# Fitting an antibody to the arginine-rich face of PrtN

A surface crowded with arginines poses an awkward chemical problem. Each positive charge needs water or a polar partner, while the leucines, prolines and methionines nearby offer nonpolar surface to bury. The pyocin activator protein PrtN from Sphingomonadales presents this mixture across helices and loops, with aspartates scattered among the arginines.

The target sequence: MHINRLVERFLREQNLPPTKFGRLAARDPRLVLDMRMGREVRPEMEVKLRQYIASYHEAAAAERNKAA

The starting antibody Fv: VH: QVQLVQSGAEVKKPGASVKVSCKASGYTYTNSYSHWVRQAPGQGLEWMGYISPQDGYKKYAQNFQDRVTMTRDTSISTAYMELSRLRSDDTAVYYCARESYTEDGAIYMAYWGQGTTVTVSS VL: DIVMSQSPSSLSASVGDRVTITCKSSQSLYEEDDGYDFLAWYQQKPGKSPKLLIYWASNLQSGVPDRFSGSGSGTDFTLTISSLQPEDFATYYCQQTLFVITFGQGTKLEIK

Predicted complex (target, then binder):
């Protein structure tokens, strides 16, 4: 999946503000706004974004297991 | 606390280039976009562009696209703006500005340099 | 590009007056996923760098007196000074940050 679509899907599913995601995932609060305006994400940044999303899901799974 | 200190005033002839520096100083370096804004005498603020500290992504205002280059050297916390093919109407004060660090991701220019006067005359 | 139009271009007022300055954007500045209007207000005194007053249309920046307030949403925004002080005579700029960056043309506030 293209990184732009992956990020937009993630934001929608998690109800996460675009500027907050950019700050947390990349220390770049304009990242998502610029991606919507045509910014091409470089490979190093793409890896960082994918790792953040994966870590987010791992943390969410761990919290569900703890509640059990 | 963050301070932005810009390079000194410049006098240039038409057709020349100018390179203005902006050094962030203080005990905490903020990892935020560097913006450049100019102000001609008696005129308003004109945004020129920004550069991302993370990967060097740049966005320039359309009317500067062909003449401006923004760079940074993160090792010395310094941003640069170079404007080429200067003309008399490029006479202005050139400001650097940086966004504040916020937990919620606000993107506004909270820190401003003192300004660099560039005079372009024959 | 987004056009930011301020009104009035200049005004004269006395200490103690209530002052309002308006800013109109050619497109909505409300970003519904963040839930904010991406509009800021700056103050600039002659020979000085601009100073941030208000961000997200209505949030007061730290250290700014509470006589300053911002309101509005979408395309129409207002900066209000509830009781004008001598140090408030300056030029005021609105700025949008949603569609890259655009400043309004400025409003000069002068002593009457």

Every structure here is modeled, so each effect on binding is a prediction rather than a measurement. Antibody residues are labeled VH or VL and numbered sequentially along each chain; unlabeled residues belong to the target. Each variant is built on and compared with the reference, the best design so far.

## Variant 1: CDR-H2 and CDR-L3

VH Gln54Trp with VL Val100Leu is predicted to be damaging. In the reference, the glutamine rests against Arg27 and the valine grazes Arg30 and Met37. The model cannot place the variant reliably, so the cause is unclear.

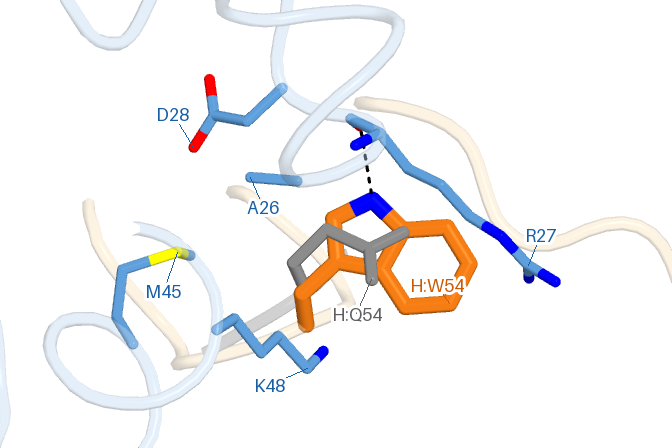
VH Gln54Trp near target Arg27 and Asp28, with the old side chain gray, the new one orange and target residues blue. Dashes in these pictures mark polar contacts in a single prediction; the text counts only contacts that most of the models share.

## Variant 2: CDR-L1

Combining VL Glu31Met and VL Phe38Ser ranks worse. This removes the acid that pairs with Arg36 and the ring that covers Thr19 and target Leu33. Either loss could matter, but no dependable pose emerges to show which.

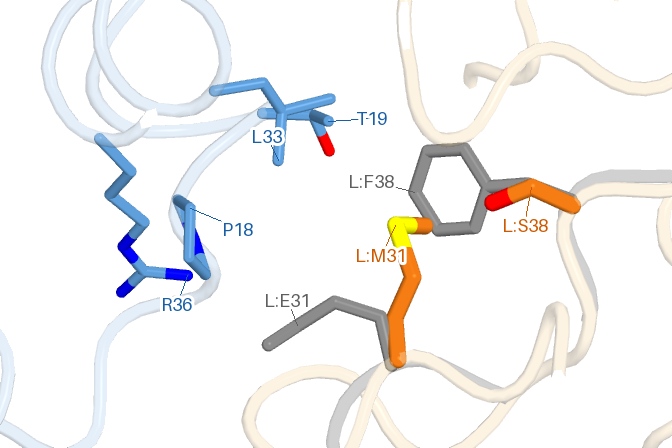
VL Glu31Met and VL Phe38Ser, overlaid on the reference pose, with target Thr19, Leu33 and Arg36.

## Variant 3: CDR-H3 and CDR-L3

With VH Glu103Pro, VL Thr97Gly and VL Val100Glu, the antibody is less likely to bind, by the model. Proline cannot keep the glutamate's salt bridge to Arg23, and glycine may loosen a backbone that hydrogen-bonds to Arg30. The new pose is uncertain, leaving both explanations tentative.

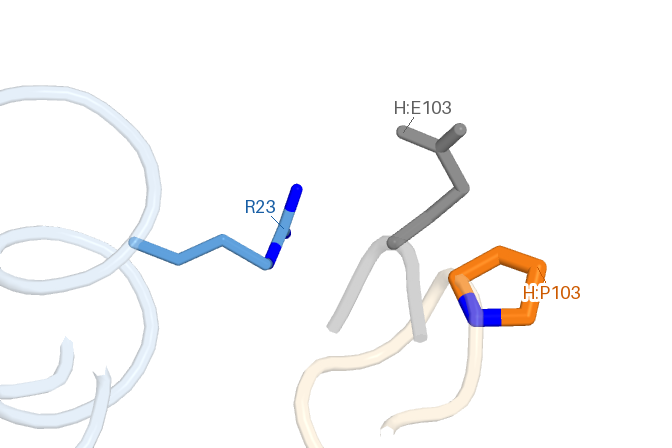
VH Glu103Pro beside target Arg23.

## Variant 4: CDR-H2 and CDR-L1

VH Ser52Arg, VH Tyr57Asp and VL Asp33Glu are predicted to be tolerated, ranking about level with the reference. The new arginine pairs with Asp28 and the new aspartate with Arg39, while VH Asp55 loses its own bridge to Arg39. VL Glu33 preserves the contacts with Pro18 and Arg36. Gains and losses may cancel, and the reference stays.

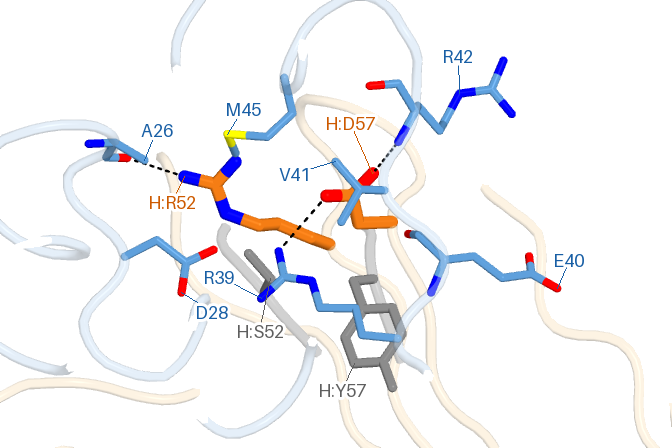
VH Tyr57Asp and VH Ser52Arg among target Asp28, Arg39 and Arg42.

## Variant 5: CDR-H2 and CDR-H3

VH Ser52Phe plus VH Ile107Leu leaves predicted binding essentially unchanged. The phenylalanine lies against Asp28, which serine hardly reaches, while the leucine keeps Arg30 but lets go of Pro29. VL Asp33 also loses its salt bridge to Arg36. Neither mutation is kept.

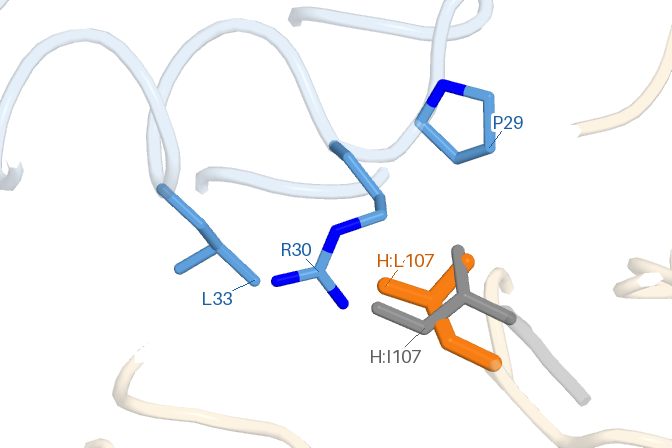
VH Ile107Leu with target Pro29, Arg30 and Leu33.

## Variant 6: CDR-L1 and CDR-L3

The variant carrying VL Asp33Leu and VL Phe99Lys is predicted to bind far more tightly. Leucine gives up the Arg36 salt bridge, keeps Pro18 and reaches Leu11 and Arg12. Lysine settles against Met37, which the phenylalanine only brushes.

Covering nonpolar surface plausibly outweighs the lost bridge, especially as VL Glu31 already pairs with Arg36. Neither mutation is tested alone, and both enter the new reference.

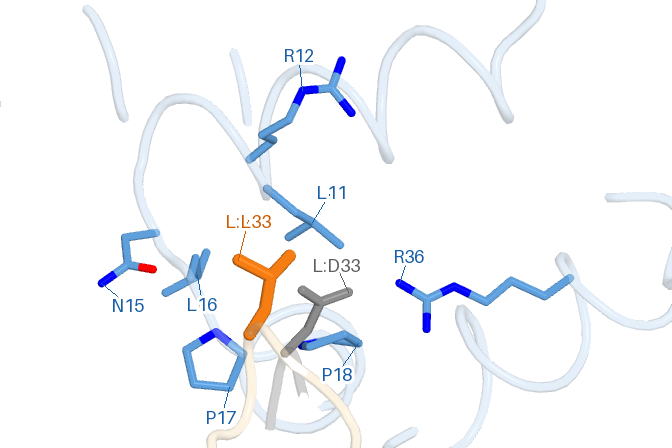
VL Asp33Leu with target Leu11, Arg12, Pro18 and Arg36.

## Variant 7: CDR-H2 and CDR-L3

Together, VH Tyr50Ile, VH Asp55Asn and VL Leu98Trp rank far worse. Gone are the hydroxyl that hydrogen-bonds to Arg30 and target Asp34, and the charge that pairs with Arg39. Tryptophan also adds bulk where leucine makes only glancing contact. Without a trustworthy pose, these possible causes remain guesses.

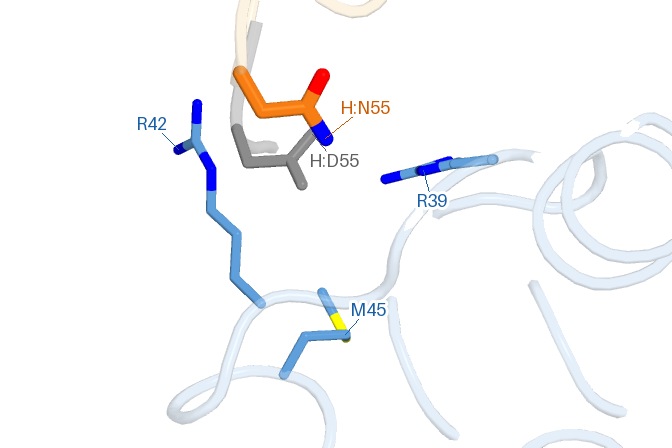
VH Asp55Asn near target Arg39, Arg42 and Met45.

## Variant 8: CDR-H2 and CDR-H3

VH Tyr57Glu and VH Thr102Asp are predicted to be tolerated, with no clear gain, and are not carried forward. The glutamate stays against Arg39 and trades contact with target Asp34 for a salt bridge to Arg42. The aspartate, like the threonine before it, only skims Arg23.

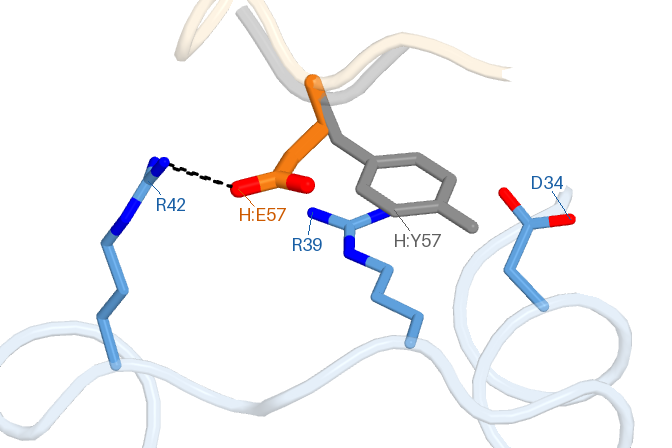
VH Tyr57Glu with target Asp34, Arg39 and Arg42.

## Variant 9: CDR-H2, CDR-L1 and CDR-L3

Adding VH Asp55Trp, VL Leu33Tyr and VL Val100Ile gives a design predicted to bind more weakly. Tryptophan spreads over Asp28, Glu44, Met45 and Lys48 but forfeits the Arg39 bridge and a backbone hydrogen bond to Arg42. Tyrosine retains Arg12 while losing Leu11 and Pro18. Isoleucine's closer contact with Met37 apparently does not compensate.

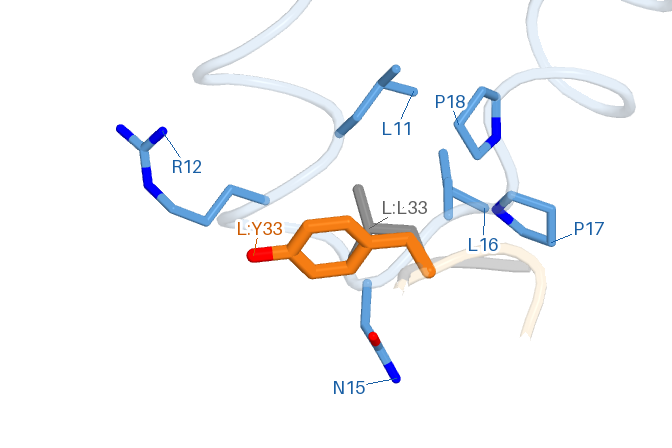
VL Leu33Tyr near target Leu11, Arg12 and Pro18.

## Variant 10: CDR-H2

The pair VH Asp55Ser and VH Tyr57Asp is predicted to be severely damaging. The new aspartate bridges to Arg39 and Arg42, but serine finds no lasting partner. Since VH Tyr57Asp is tolerated in variant 4, suspicion falls on losing VH Asp55, although the accompanying mutations differ.

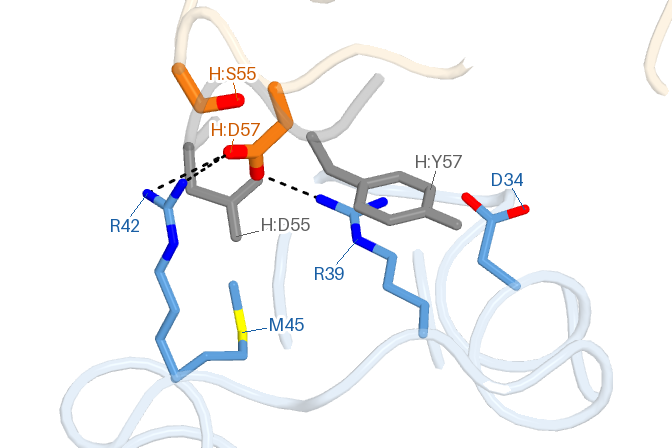
VH Tyr57Asp and VH Asp55Ser with target Asp34, Arg39 and Arg42.

## Variant 11: CDR-H2 and CDR-L1

VH Asp55Trp, this time with VL Leu33Met, ranks worse. Tryptophan again sacrifices the Arg39 salt bridge, and methionine holds Arg12 and Pro18 but misses Leu11. Variant 9 shares both losses, so their effects cannot be separated.

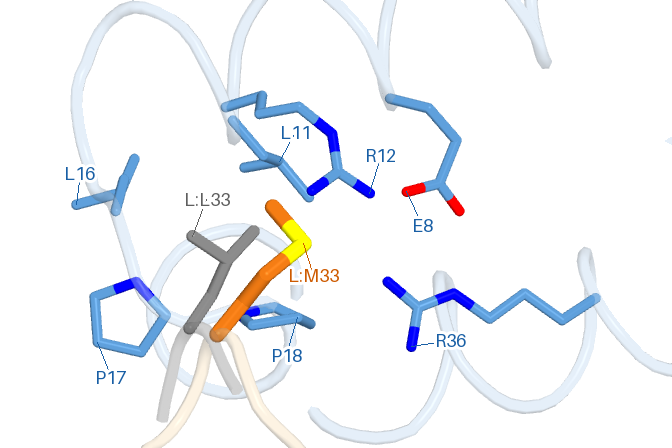
VL Leu33Met beside target Leu11, Arg12 and Pro18.

## Variant 12: CDR-H3 and CDR-L3

VH Ala106Asp with VL Thr97Val is predicted to be advantageous, and both join the reference. Where alanine has no stable contact, aspartate forms a salt bridge with Arg23 and leans on Pro29. Valine keeps the hydrogen bond to Arg30, which comes from the antibody backbone and needs no threonine hydroxyl. The new charge pair is a plausible explanation, though it is not tested alone.

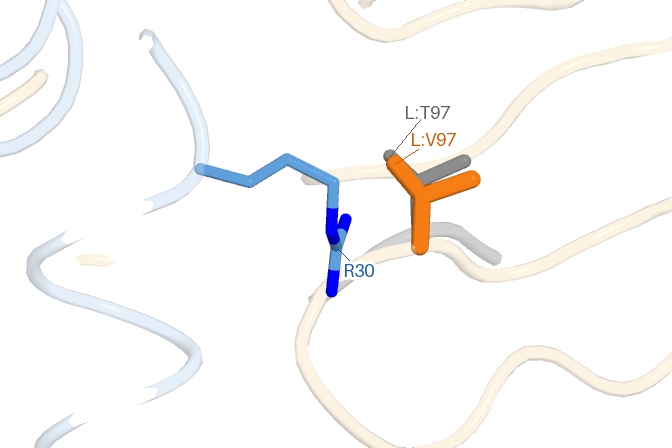
VL Thr97Val beside target Arg30.

## Variant 13: CDR-L1 and CDR-L3

With VL Asp34Met and VL Val100Ile, binding is about as likely as before, by the model. Methionine still covers Pro17, Pro18 and Thr19 but drops the hydrogen bond to Thr19. Isoleucine's added packing against Met37 may offset that. The reference is unchanged.

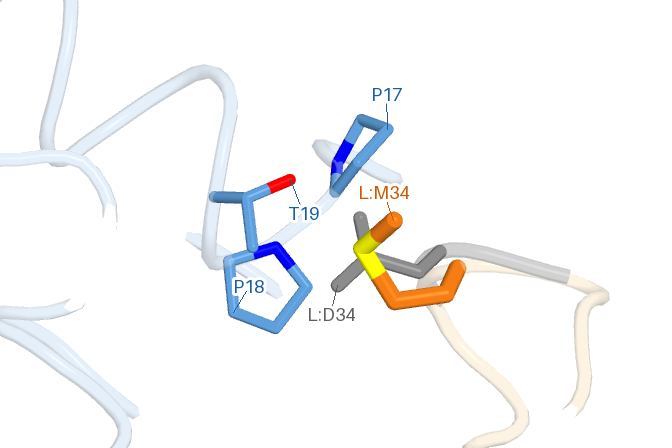
VL Asp34Met along target Pro17, Pro18 and Thr19.

## Variant 14: CDR-H2 and CDR-H3

A design with VH Tyr57Asp and VH Asp106Trp is predicted to bind much more weakly. VH Asp57 pairs with Arg39 and Arg42, while tryptophan exchanges the Arg23 bridge for wider packing that takes in Thr19, Arg30 and target Leu33. Meanwhile, VH Tyr50 loses Arg30 and VH Ile107 loses Pro29, suggesting that the large ring may displace useful neighbors.

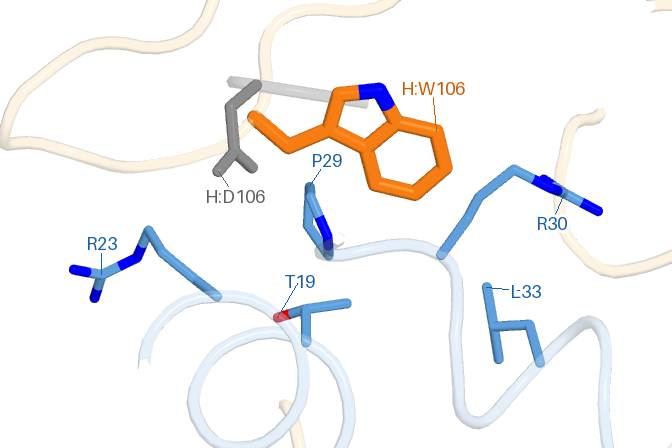
VH Asp106Trp among target Thr19, Arg23, Pro29, Arg30 and Leu33.

## Variant 15: CDR-H2, CDR-H3 and CDR-L1

VH Gln54Ala, VH Tyr101Pro and VL Asp34Glu together rank better and are carried forward. Alanine sits against Asp28, whereas glutamine contacts Arg27. Proline makes no lasting contact, and the tyrosine it replaces scarcely reaches Arg27. The longer glutamate keeps the aspartate's contacts and adds a hydrogen bond to the Thr19 backbone.

Elsewhere, VH Tyr33 gains contact with Pro29 and a hydrogen bond to the Arg30 backbone. The benefit could come from extra reach, adjusted loops or both.

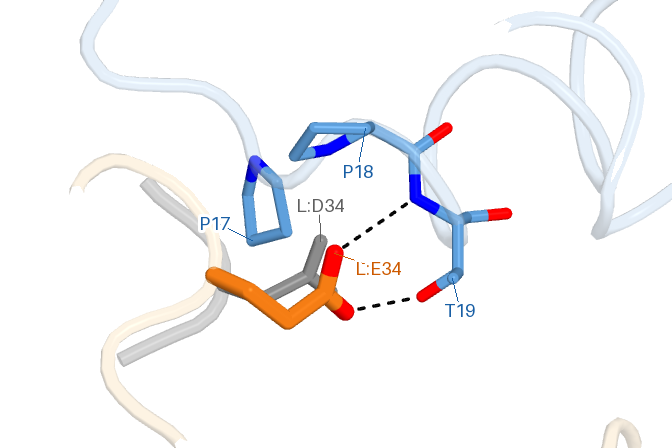
VL Asp34Glu along target Pro17, Pro18 and Thr19.

## The final design

Variant 15 is the best overall, ranking far better than the start, with a confidently modeled interface. It carries VH Gln54Ala, VH Tyr101Pro, VH Ala106Asp, VL Asp33Leu, VL Asp34Glu, VL Thr97Val and VL Phe99Lys.

Its sequence: VH: QVQLVQSGAEVKKPGASVKVSCKASGYTYTNSYSHWVRQAPGQGLEWMGYISPADGYKKYAQNFQDRVTMTRDTSISTAYMELSRLRSDDTAVYYCARESPTEDGDIYMAYWGQGTTVTVSS VL: DIVMSQSPSSLSASVGDRVTITCKSSQSLYEELEGYDFLAWYQQKPGKSPKLLIYWASNLQSGVPDRFSGSGSGTDFTLTISSLQPEDFATYYCQQVLKVITFGQGTKLEIK

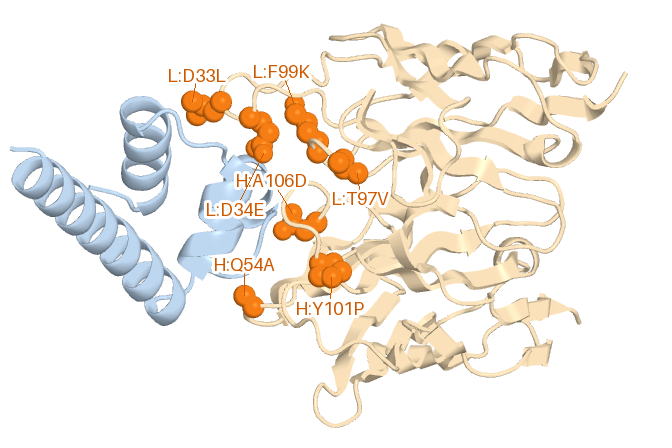
The final complex, with the target pale blue, the antibody pale orange and side chains that differ from the start as orange spheres.

## What PrtN wants from a binder

The predictions favor acids placed at particular arginines: VH Asp55 at Arg39, VH Asp106 at Arg23 and VL Glu31 at Arg36. In the middle of the site, VH Tyr33 and VH Tyr50 pack against Arg30 while hydrogen-bonding to target Asp28 and Asp34, respectively. VH Ile107 and VL Phe38 add nonpolar cover around Thr19.

Around Pro18, the favored combination is leucine at VL 33, reaching Leu11, and glutamate at VL 34, hydrogen-bonding to Thr19. VL Val97 and VL Lys99 hold Arg30 through their backbones, and the lysine also lies against Met37.

Because the mutations come in groups, lessons about single positions remain inferences. Still, every variant that replaces VH Asp55 ranks worse, as does every one that introduces tryptophan, and an acid at VH 57 at best breaks even. The predictions favor keeping the existing charge pairs and central tyrosines, and avoiding bulk that gains contact at their expense.